The target is a transcriptional regulator from Bacteroidota, possibly just one domain of it.

Target sequence: MPAKGNKSAIDLYIIDQVRAKRLAANLSQLDLAFALGVSLGFIGHIESPRYTAKYNIEHINKLAEIFDCSVKDFFPDRSLKS

Starting minibinder: SKLTEKQEKILERIFKIQKERVEKKENPERIAEVFAEYLKNADPKEIKDRLGKEFIEEVLKKEPELKRKVEKLLSQ

The predicted pose of the binder on its target:
């Protein structure tokens, strides 16, 4: 049975962009969990394709503050087709 | 290993954000859980450098049970 936690193309894109910034800054998933005030397991689920967990808009806004970047940096230039 | 200046600035922002959340009493029990989990799994050297006694005292002064847990973890 396929995982019930399939993520949309746009959610996967955003997750990949956040993960890239996390790794570039040499931050662990624990560091990011601490930054967002969420559990380590939640970040692990977000970065795993097996789960439905994803960043919400408030998370993305906070991540832009944390990484000192544009909120737009996490989004593609144009809509993604599913 | 040694953190870059960029990494240090990002970590500084993270602690500033969490300090502000504690001051505003935004989900204090959740913050306590996150701090405890972070300290349990983090490199002790990095914990000492990031949290510092002044940070713990100021950020957690209104949350005595969390402060006690954090101070106990740091004393080992």
């Amino acid at each position: 049975m396929p995982a019930k936690g399939n993520k949309s193309a746009i959610d996967l894109y955003i997750i990949d962009q956040v993960r890239a910034k996390r790794l570039a800054a040499n931050l662990s998933q624990l560091d990011l969990a601490f930054a967002l005030g969420v559990s380590l397991g939640f970040i692990g689920h977000i970065e795993s394709p097996r789960y439905t967990a994803k960043y919400n808009i408030e998370h993305i806004n906070k991540l832009a503050e944390i990484f000192d970047c544009s909120v737009k940096d996490f989004f593609p230039d144009r809509s993604l087709k599913s | 290993s040694k953190l870059t200046e960029k990494q240090e600035k990002i970590l500084e922002r993270i602690f500033k954000i969490q300090k502000e959340r504690v001051e505003k009493k935004e989900n204090p029990e959740r913050i306590a859980e996150v701090f405890a989990e972070y300290l349990k799994n983090a490199d002790p050297k990095e914990i000492k450098d990031r949290l510092g006694k002044e940070f713990i005292e100021e950020v957690l002064k209104k949350e005595p049970e969390l402060k006690r847990k954090v101070e106990k973890l740091l004393s080992q």

All structures and binding effects here come from computation rather than measurement.

Trial 1. K48, on binder helix 3, has no lasting contact with the target. Gain, loss or no change from K48V?

Prediction: Loss, so the starting sequence remains the working design. Valine does not engage the target either, and the contacts leave the result unexplained.

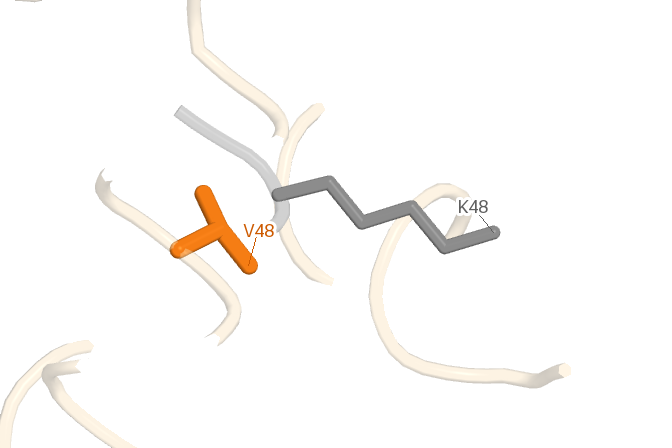
K48V, with the old side chain in gray and the new in orange; target residues, blue in close-ups, are too distant to appear here. Each close-up shows one of several predicted models, with close polar atoms joined by dashes; a bond that most other predictions lack is treated as absent in the text.

Trial 2. Binder Q7 grazes target A25 and N26, binder R30 grazes target G37 and S39, and binder N41 rests on target L30. True or false: together, Q7I, R30Q and N41Y change binding very little?

Prediction: False; binding deteriorates sharply, and the mutations are dropped. The variant cannot be placed reliably on the target, and no single mutation can be blamed.

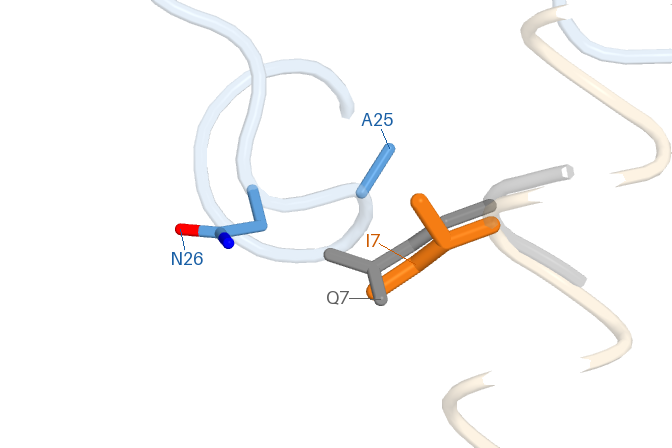
Q7I beside target A25 and N26.

Trial 3. On binder helix 2, E37 touches target L40, while Y38 lies against target L30 and F34 and hydrogen-bonds to target D31. Do E37M and Y38E disrupt association with the target?

Prediction: Yes, association is disrupted, and neither is kept. M37 touches target L30, while E38 loses the tyrosine's contacts and puts a negative charge near target D31. Repulsion and lost aromatic packing are plausible causes, though the methionine may contribute.

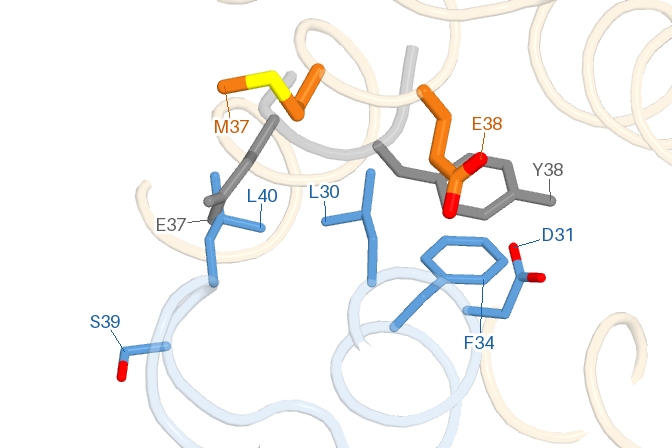
Y38E and E37M with target L30, D31, F34 and L40.

Trial 4. Binder I14 nestles against target F34, A35 and I66. Binder Q18 touches target F34 and hydrogen-bonds to its backbone, and binder R30 skims target G37 and S39. Is the I14Y, Q18F, R30E variant best labelled gain, loss or neutral for binding?

Prediction: Loss, and the working design stands. No dependable bound arrangement emerges. Two added rings may crowd the space around target F34, but their effects cannot be separated from the charge reversal.

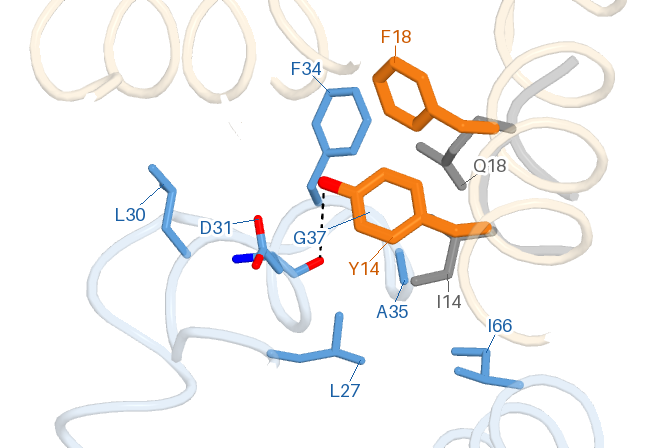
I14Y and Q18F with target residues including F34, A35 and I66.

Trial 5. Binder Q7 only brushes target A25 and N26, and binder K40 and K48 have no consistent target partners. Gain, loss or no change from Q7E, K40R and K48V?

Prediction: Gain, and all three enter the working design. E7 settles against target A25 and N26, and binder I14 picks up target L27, while R40 and V48 form no lasting target contacts. Closer packing along helix 1 may help. K48V was unfavorable alone, which points toward the other mutations or the combination.

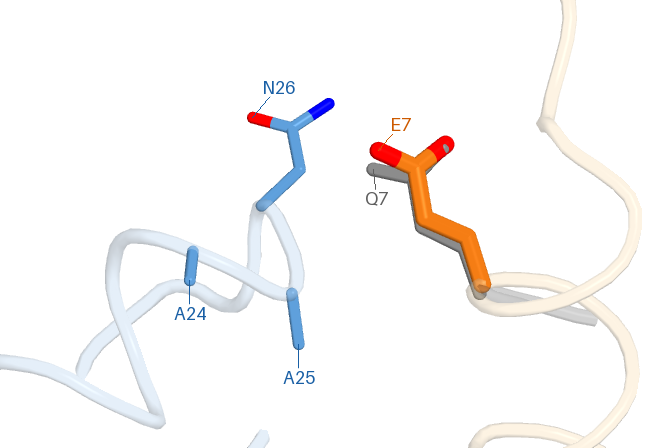
Q7E beside target A24, A25 and N26.

Trial 6. I17, within binder helix 1, leans on target K62 and E65. True or false: compared with the working design, I17P changes binding very little?

Prediction: False; binding deteriorates greatly, so I17 stays. The complex can no longer be modelled with confidence. Proline lacks the backbone NH needed for helical hydrogen bonding, so it probably distorts this contact helix.

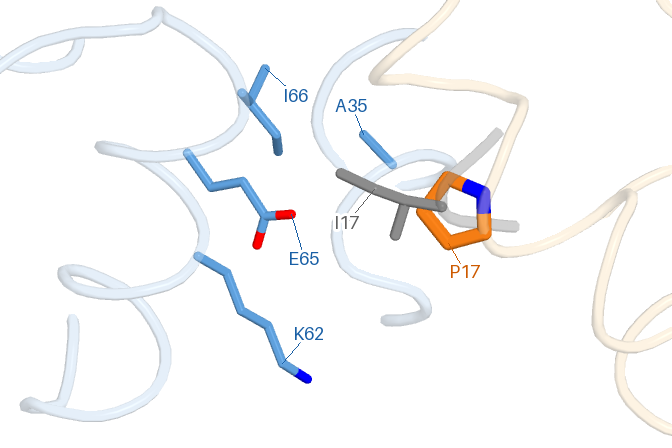
I17P with target A35, K62, E65 and I66.

Trial 7. Binder E7 contacts target A25 and N26, binder I17 contacts target K62 and E65, and A42, in a binder loop, just reaches target L30. Do E7M, I17Y and A42Q disrupt association?

Prediction: Yes, severely, and all are discarded. The binder's position on the target becomes uncertain. Tyrosine may fit poorly where the smaller isoleucine sat, but this trial does not isolate it.

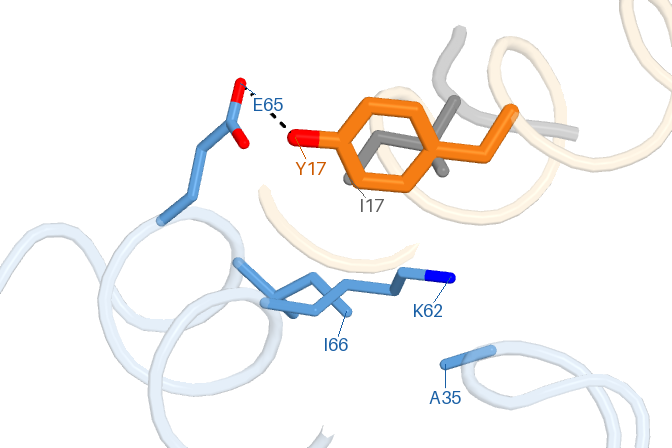
I17Y with target A35, K62, E65 and I66.

Trial 8. Binder L11 grazes target L27, and binder F35 meets target F34. Binder E37 lies against target S39 and L40, hydrogen-bonding to the latter's backbone. Which label fits L11F, F35Y and E37D together: gain, loss or neutral?

Prediction: Loss, and none carries forward. F11 reaches target L27 and D31, and Y35 keeps target F34, but D37 retains only a faint touch on target L40. Aspartate, one carbon shorter than glutamate, may be unable to reach the backbone, a possible cost that the added packing does not repay.

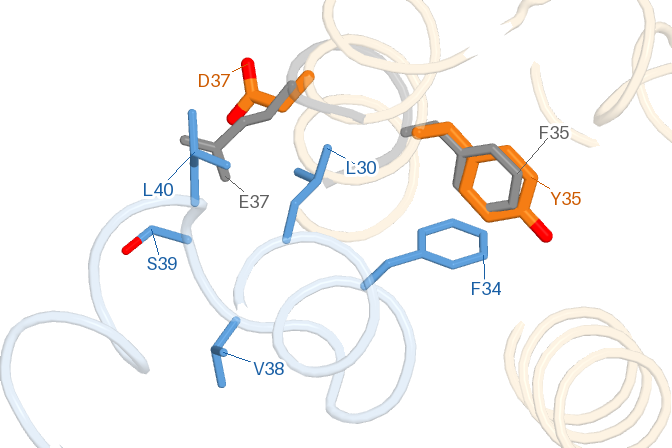
E37D and F35Y with target residues including F34, S39 and L40.

Trial 9. R21, on binder helix 1, hydrogen-bonds to the backbone of target A35 and L36, and sits near the similarly charged target K62. Gain, loss or no change from R21S?

Prediction: A large loss, so R21 is retained. No reliable binding geometry is found. Serine is probably too short to make those bonds, and any relief of charge repulsion appears insufficient to compensate.

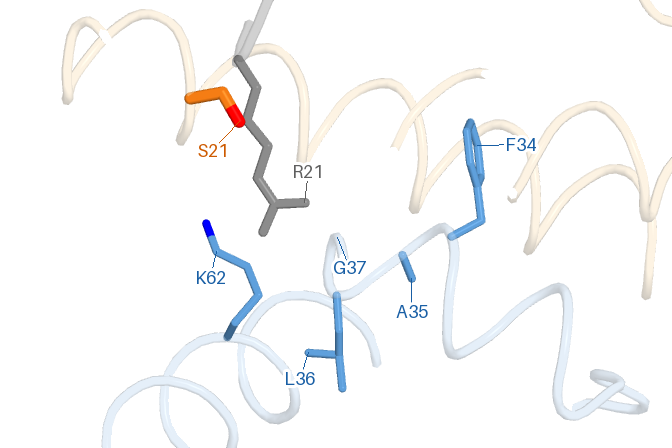
R21S overlaid on the earlier design's pose, near target A35, L36 and K62.

Trial 10. Binder Y38 covers target L30 and F34 and hydrogen-bonds to target D31. True or false: Y38N makes very little difference to binding?

Prediction: False; binding deteriorates sharply, and tyrosine stays. N38 still touches target L30 and F34, but the hydrogen bond is gone, as are the contacts of binder E7 with target A25 and binder I14 with target L27. This patch seems to suit a broad ring tipped with a hydroxyl, which can cover hydrophobic side chains while reaching the aspartate.

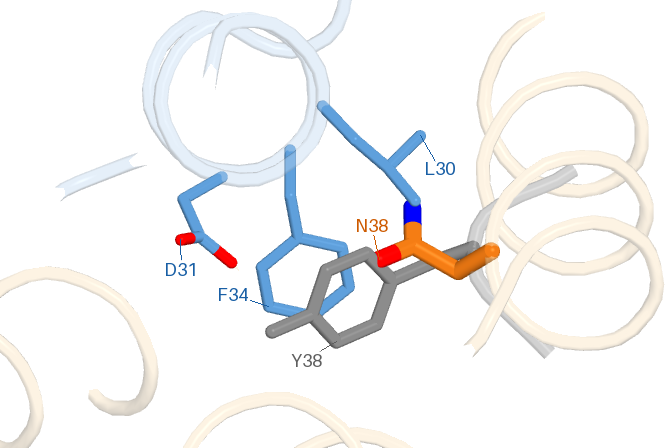
Y38N with target L30, D31 and F34.

Trial 11. Binder R13 lies along target I66 and D68 and hydrogen-bonds to the backbone of that isoleucine. Does R13P disrupt association?

Prediction: Yes, severely, and it is rejected. The variant has no trustworthy placement. Proline cannot donate arginine's hydrogen bond and probably bends helix 1 as well; either could account for the result.

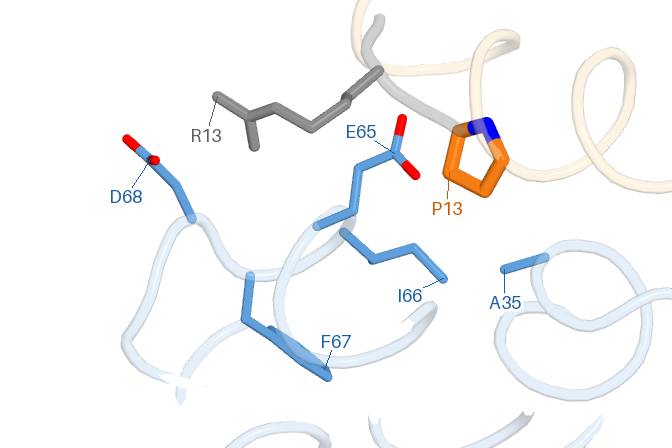
R13P overlaid on the earlier design's pose, near target E65, I66 and D68.

Trial 12. Binder E7 rests against target A25 and N26. Would you label E7D gain, loss or neutral for binding?

Prediction: Loss, leaving the working design unchanged. D7 keeps target A25 and forms a hydrogen bond to target N26 in place of packing. The contacts offer no clear explanation, and a new hydrogen bond evidently does not guarantee better predicted binding.

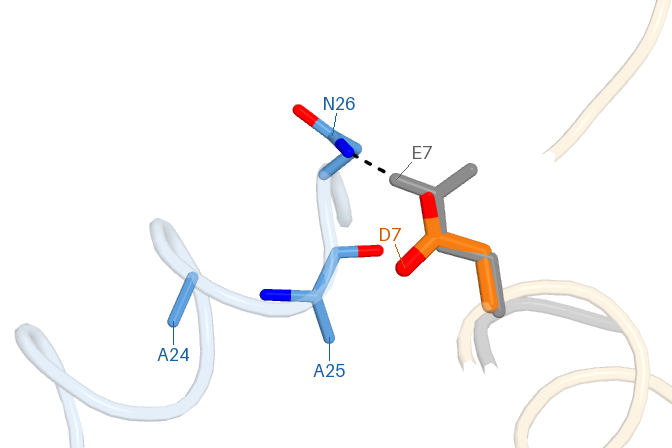
E7D beside target A24, A25 and N26.

Trial 13. Binder Q18 touches target F34, and binder E37 touches target S39 and L40. They hydrogen-bond to the target backbone at F34 and L40, respectively. Gain, loss or no change from Q18L with E37T?

Prediction: A large loss, and both are set aside. The bound structure is too uncertain to read. Leucine's side chain cannot hydrogen-bond and threonine has little reach, so both backbone links may fail, though each mutation's share is unknown.

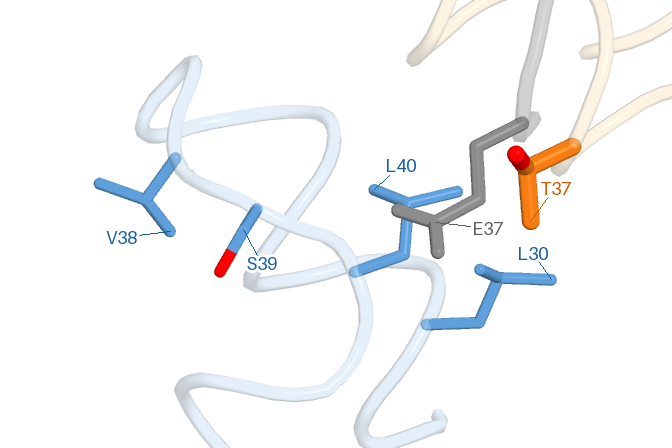
E37T with target L30, V38, S39 and L40.

Trial 14. E7, early in binder helix 1, contacts target A25 and N26. True or false: compared with the working design, E7P changes binding very little?

Prediction: False; binding improves, and P7 joins the working design. Proline sits on target A25, and binder L3 now meets target K21, A24 and A25. Meanwhile, binder R21 loses its bonds to the target backbone, and binder I17 leaves target K62. Helices tolerate proline better near their start, and here it may steer the binder's N-terminus toward the target.

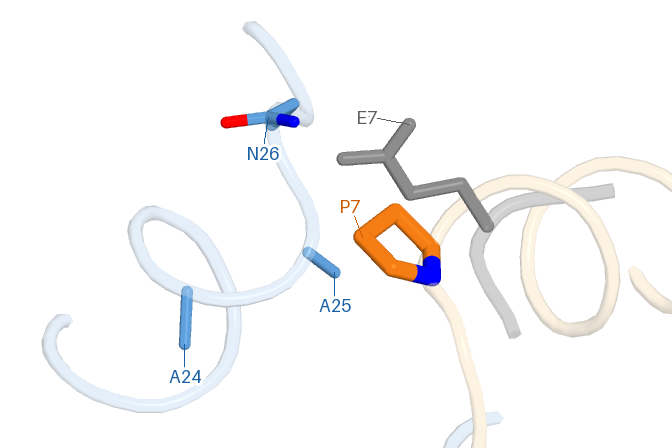
E7P beside target A24, A25 and N26.

Trial 15. Binder F15 presses on target F34, which binder I47 only brushes. Binder E37 touches target S39 and bonds to the backbone of target L40. Do F15L, E37L and I47M disrupt association?

Prediction: Yes, greatly, so none is adopted. L15 still meets target F34, L37 touches target L40 without the hydrogen bond, and M47 has no stable target contact. Binder Q18 gains a bond to the backbone of target A35, but binder L3 and R13 lose some packing. The missing bond at position 37 is one possible cause among several.

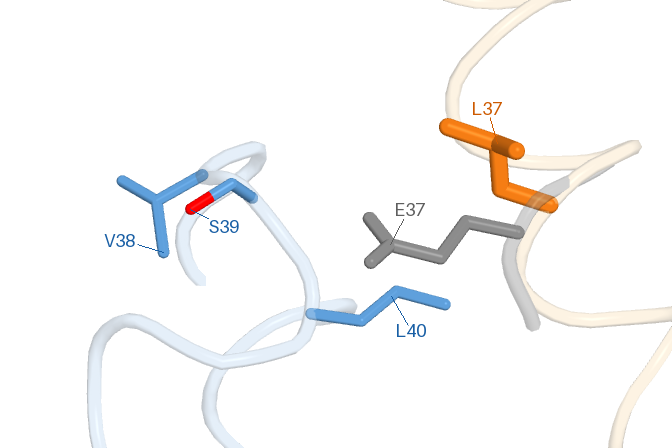
E37L with target V38, S39 and L40.

Trial 16. Binder Q18 lies against target F34 and hydrogen-bonds to its backbone. Is Q18V a gain, a loss or neutral for binding?

Prediction: Roughly neutral, and the working design keeps Q18. Valine preserves the packing without the bond. Binder L3 loses its contacts, while binder I17 gains target I66, and binder R13 and R21 bond to the target backbone at E65 and A35, respectively. These exchanges may balance out, suggesting that the glutamine's bond is dispensable here.

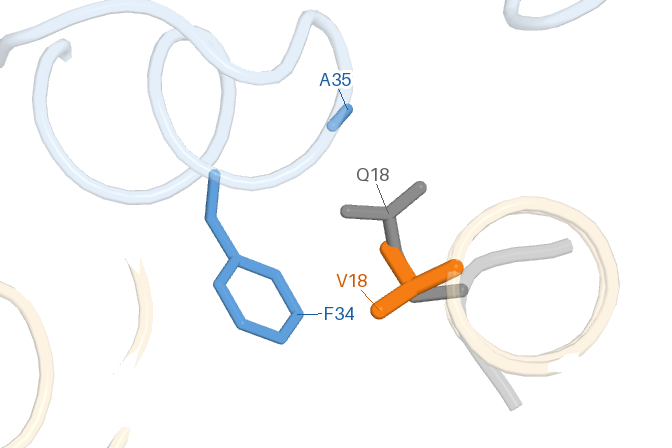
Q18V with target F34 and A35.

Trial 17. Binder P7 sits on target A25, while G52, on binder helix 3, has no regular target partner. Gain, loss or no change from P7E with G52M?

Prediction: Gain, and both enter the working design. M52 lies against target D31 and F34, and E7 hydrogen-bonds to target N26. Binder R13 and I17 add contacts as binder L3 disengages. Because P7E restores the glutamate, only G52M separates this variant from the trial 5 design, which it also surpasses. That advantage belongs to methionine, probably because its flexible, nonpolar side chain extends the cover over target F34.

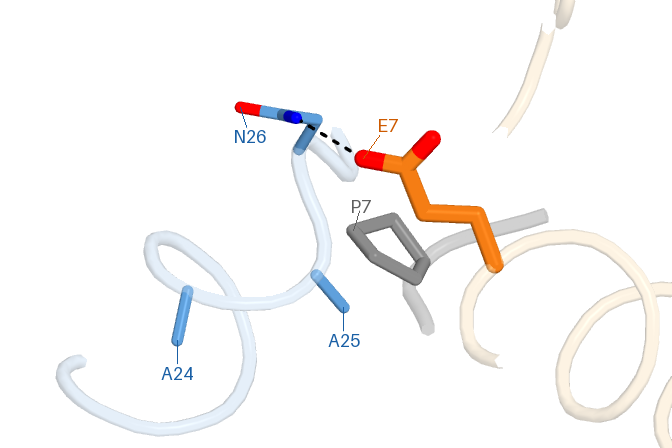
P7E beside target A24, A25 and N26.

Trial 18. Binder Q18 touches target F34 and bonds to its backbone, binder V34 contacts target F34 and G37, and binder V48 skims target D31. True or false: Q18A, V34L and V48R together change binding very little?

Prediction: False; binding deteriorates sharply, and all are dropped. A18 keeps only the packing, L34 keeps both partners, and R48 has no lasting target contact. Binder E37 loses its contact with target S39 and its backbone bond, and binder N41 leaves target L30. The larger leucine may displace helix 2, though it is not tested alone.

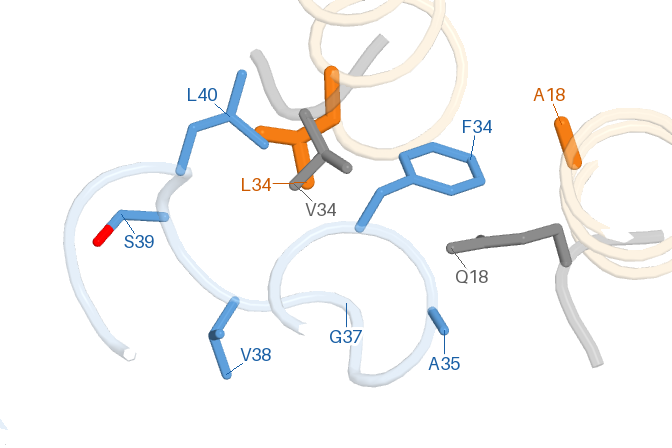
V34L and Q18A with target residues including F34, A35 and G37.

The best design overall comes from trial 17. It carries Q7E, K40R, K48V and G52M, has a confidently modelled interface, and is predicted to bind far better than the start.

Final sequence: SKLTEKEEKILERIFKIQKERVEKKENPERIAEVFAEYLRNADPKEIVDRLMKEFIEEVLKKEPELKRKVEKLLSQ

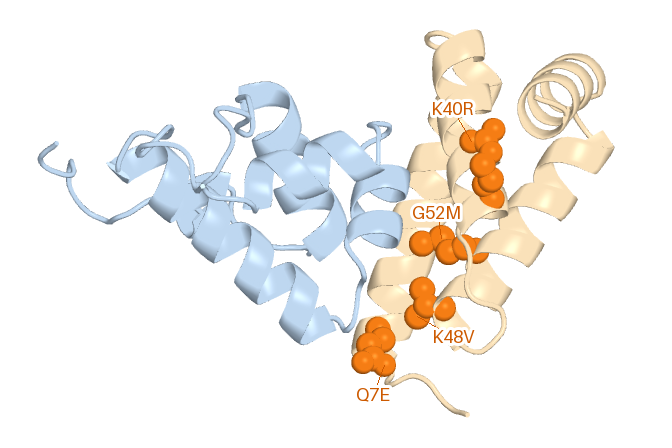
The whole final complex, with the target pale blue, the binder pale orange and side chains that differ from the start as orange spheres.

The predictions favor a largely hydrophobic enclosure around target F34, built from binder I14, Q18, V34, F35, Y38, M52, F55 and I56. The clearest evidence supports methionine at binder position 52 and tyrosine at 38, where it also hydrogen-bonds to target D31. Position 18 accepts glutamine or valine.

Around this core, they favor long polar side chains that reach the target backbone: binder R13 to target E65 and I66, binder R21 to target A35 and L36, and binder E37 to target L40. Every variant replacing E37 fares worse, although each carries other mutations too. Binder I17 supplies nonpolar packing against target K62, E65 and I66. At binder position 7, glutamate does better than aspartate, and proline does better still, though it is untested alongside M52.

The predictions argue against proline at binder positions 13 and 17, and against short polar replacements at 21 and 38. More tentatively, since the evidence comes from combined mutations, they also disfavor aromatic rings at 14, 17 and 18, and an acidic side chain at 38 facing target D31.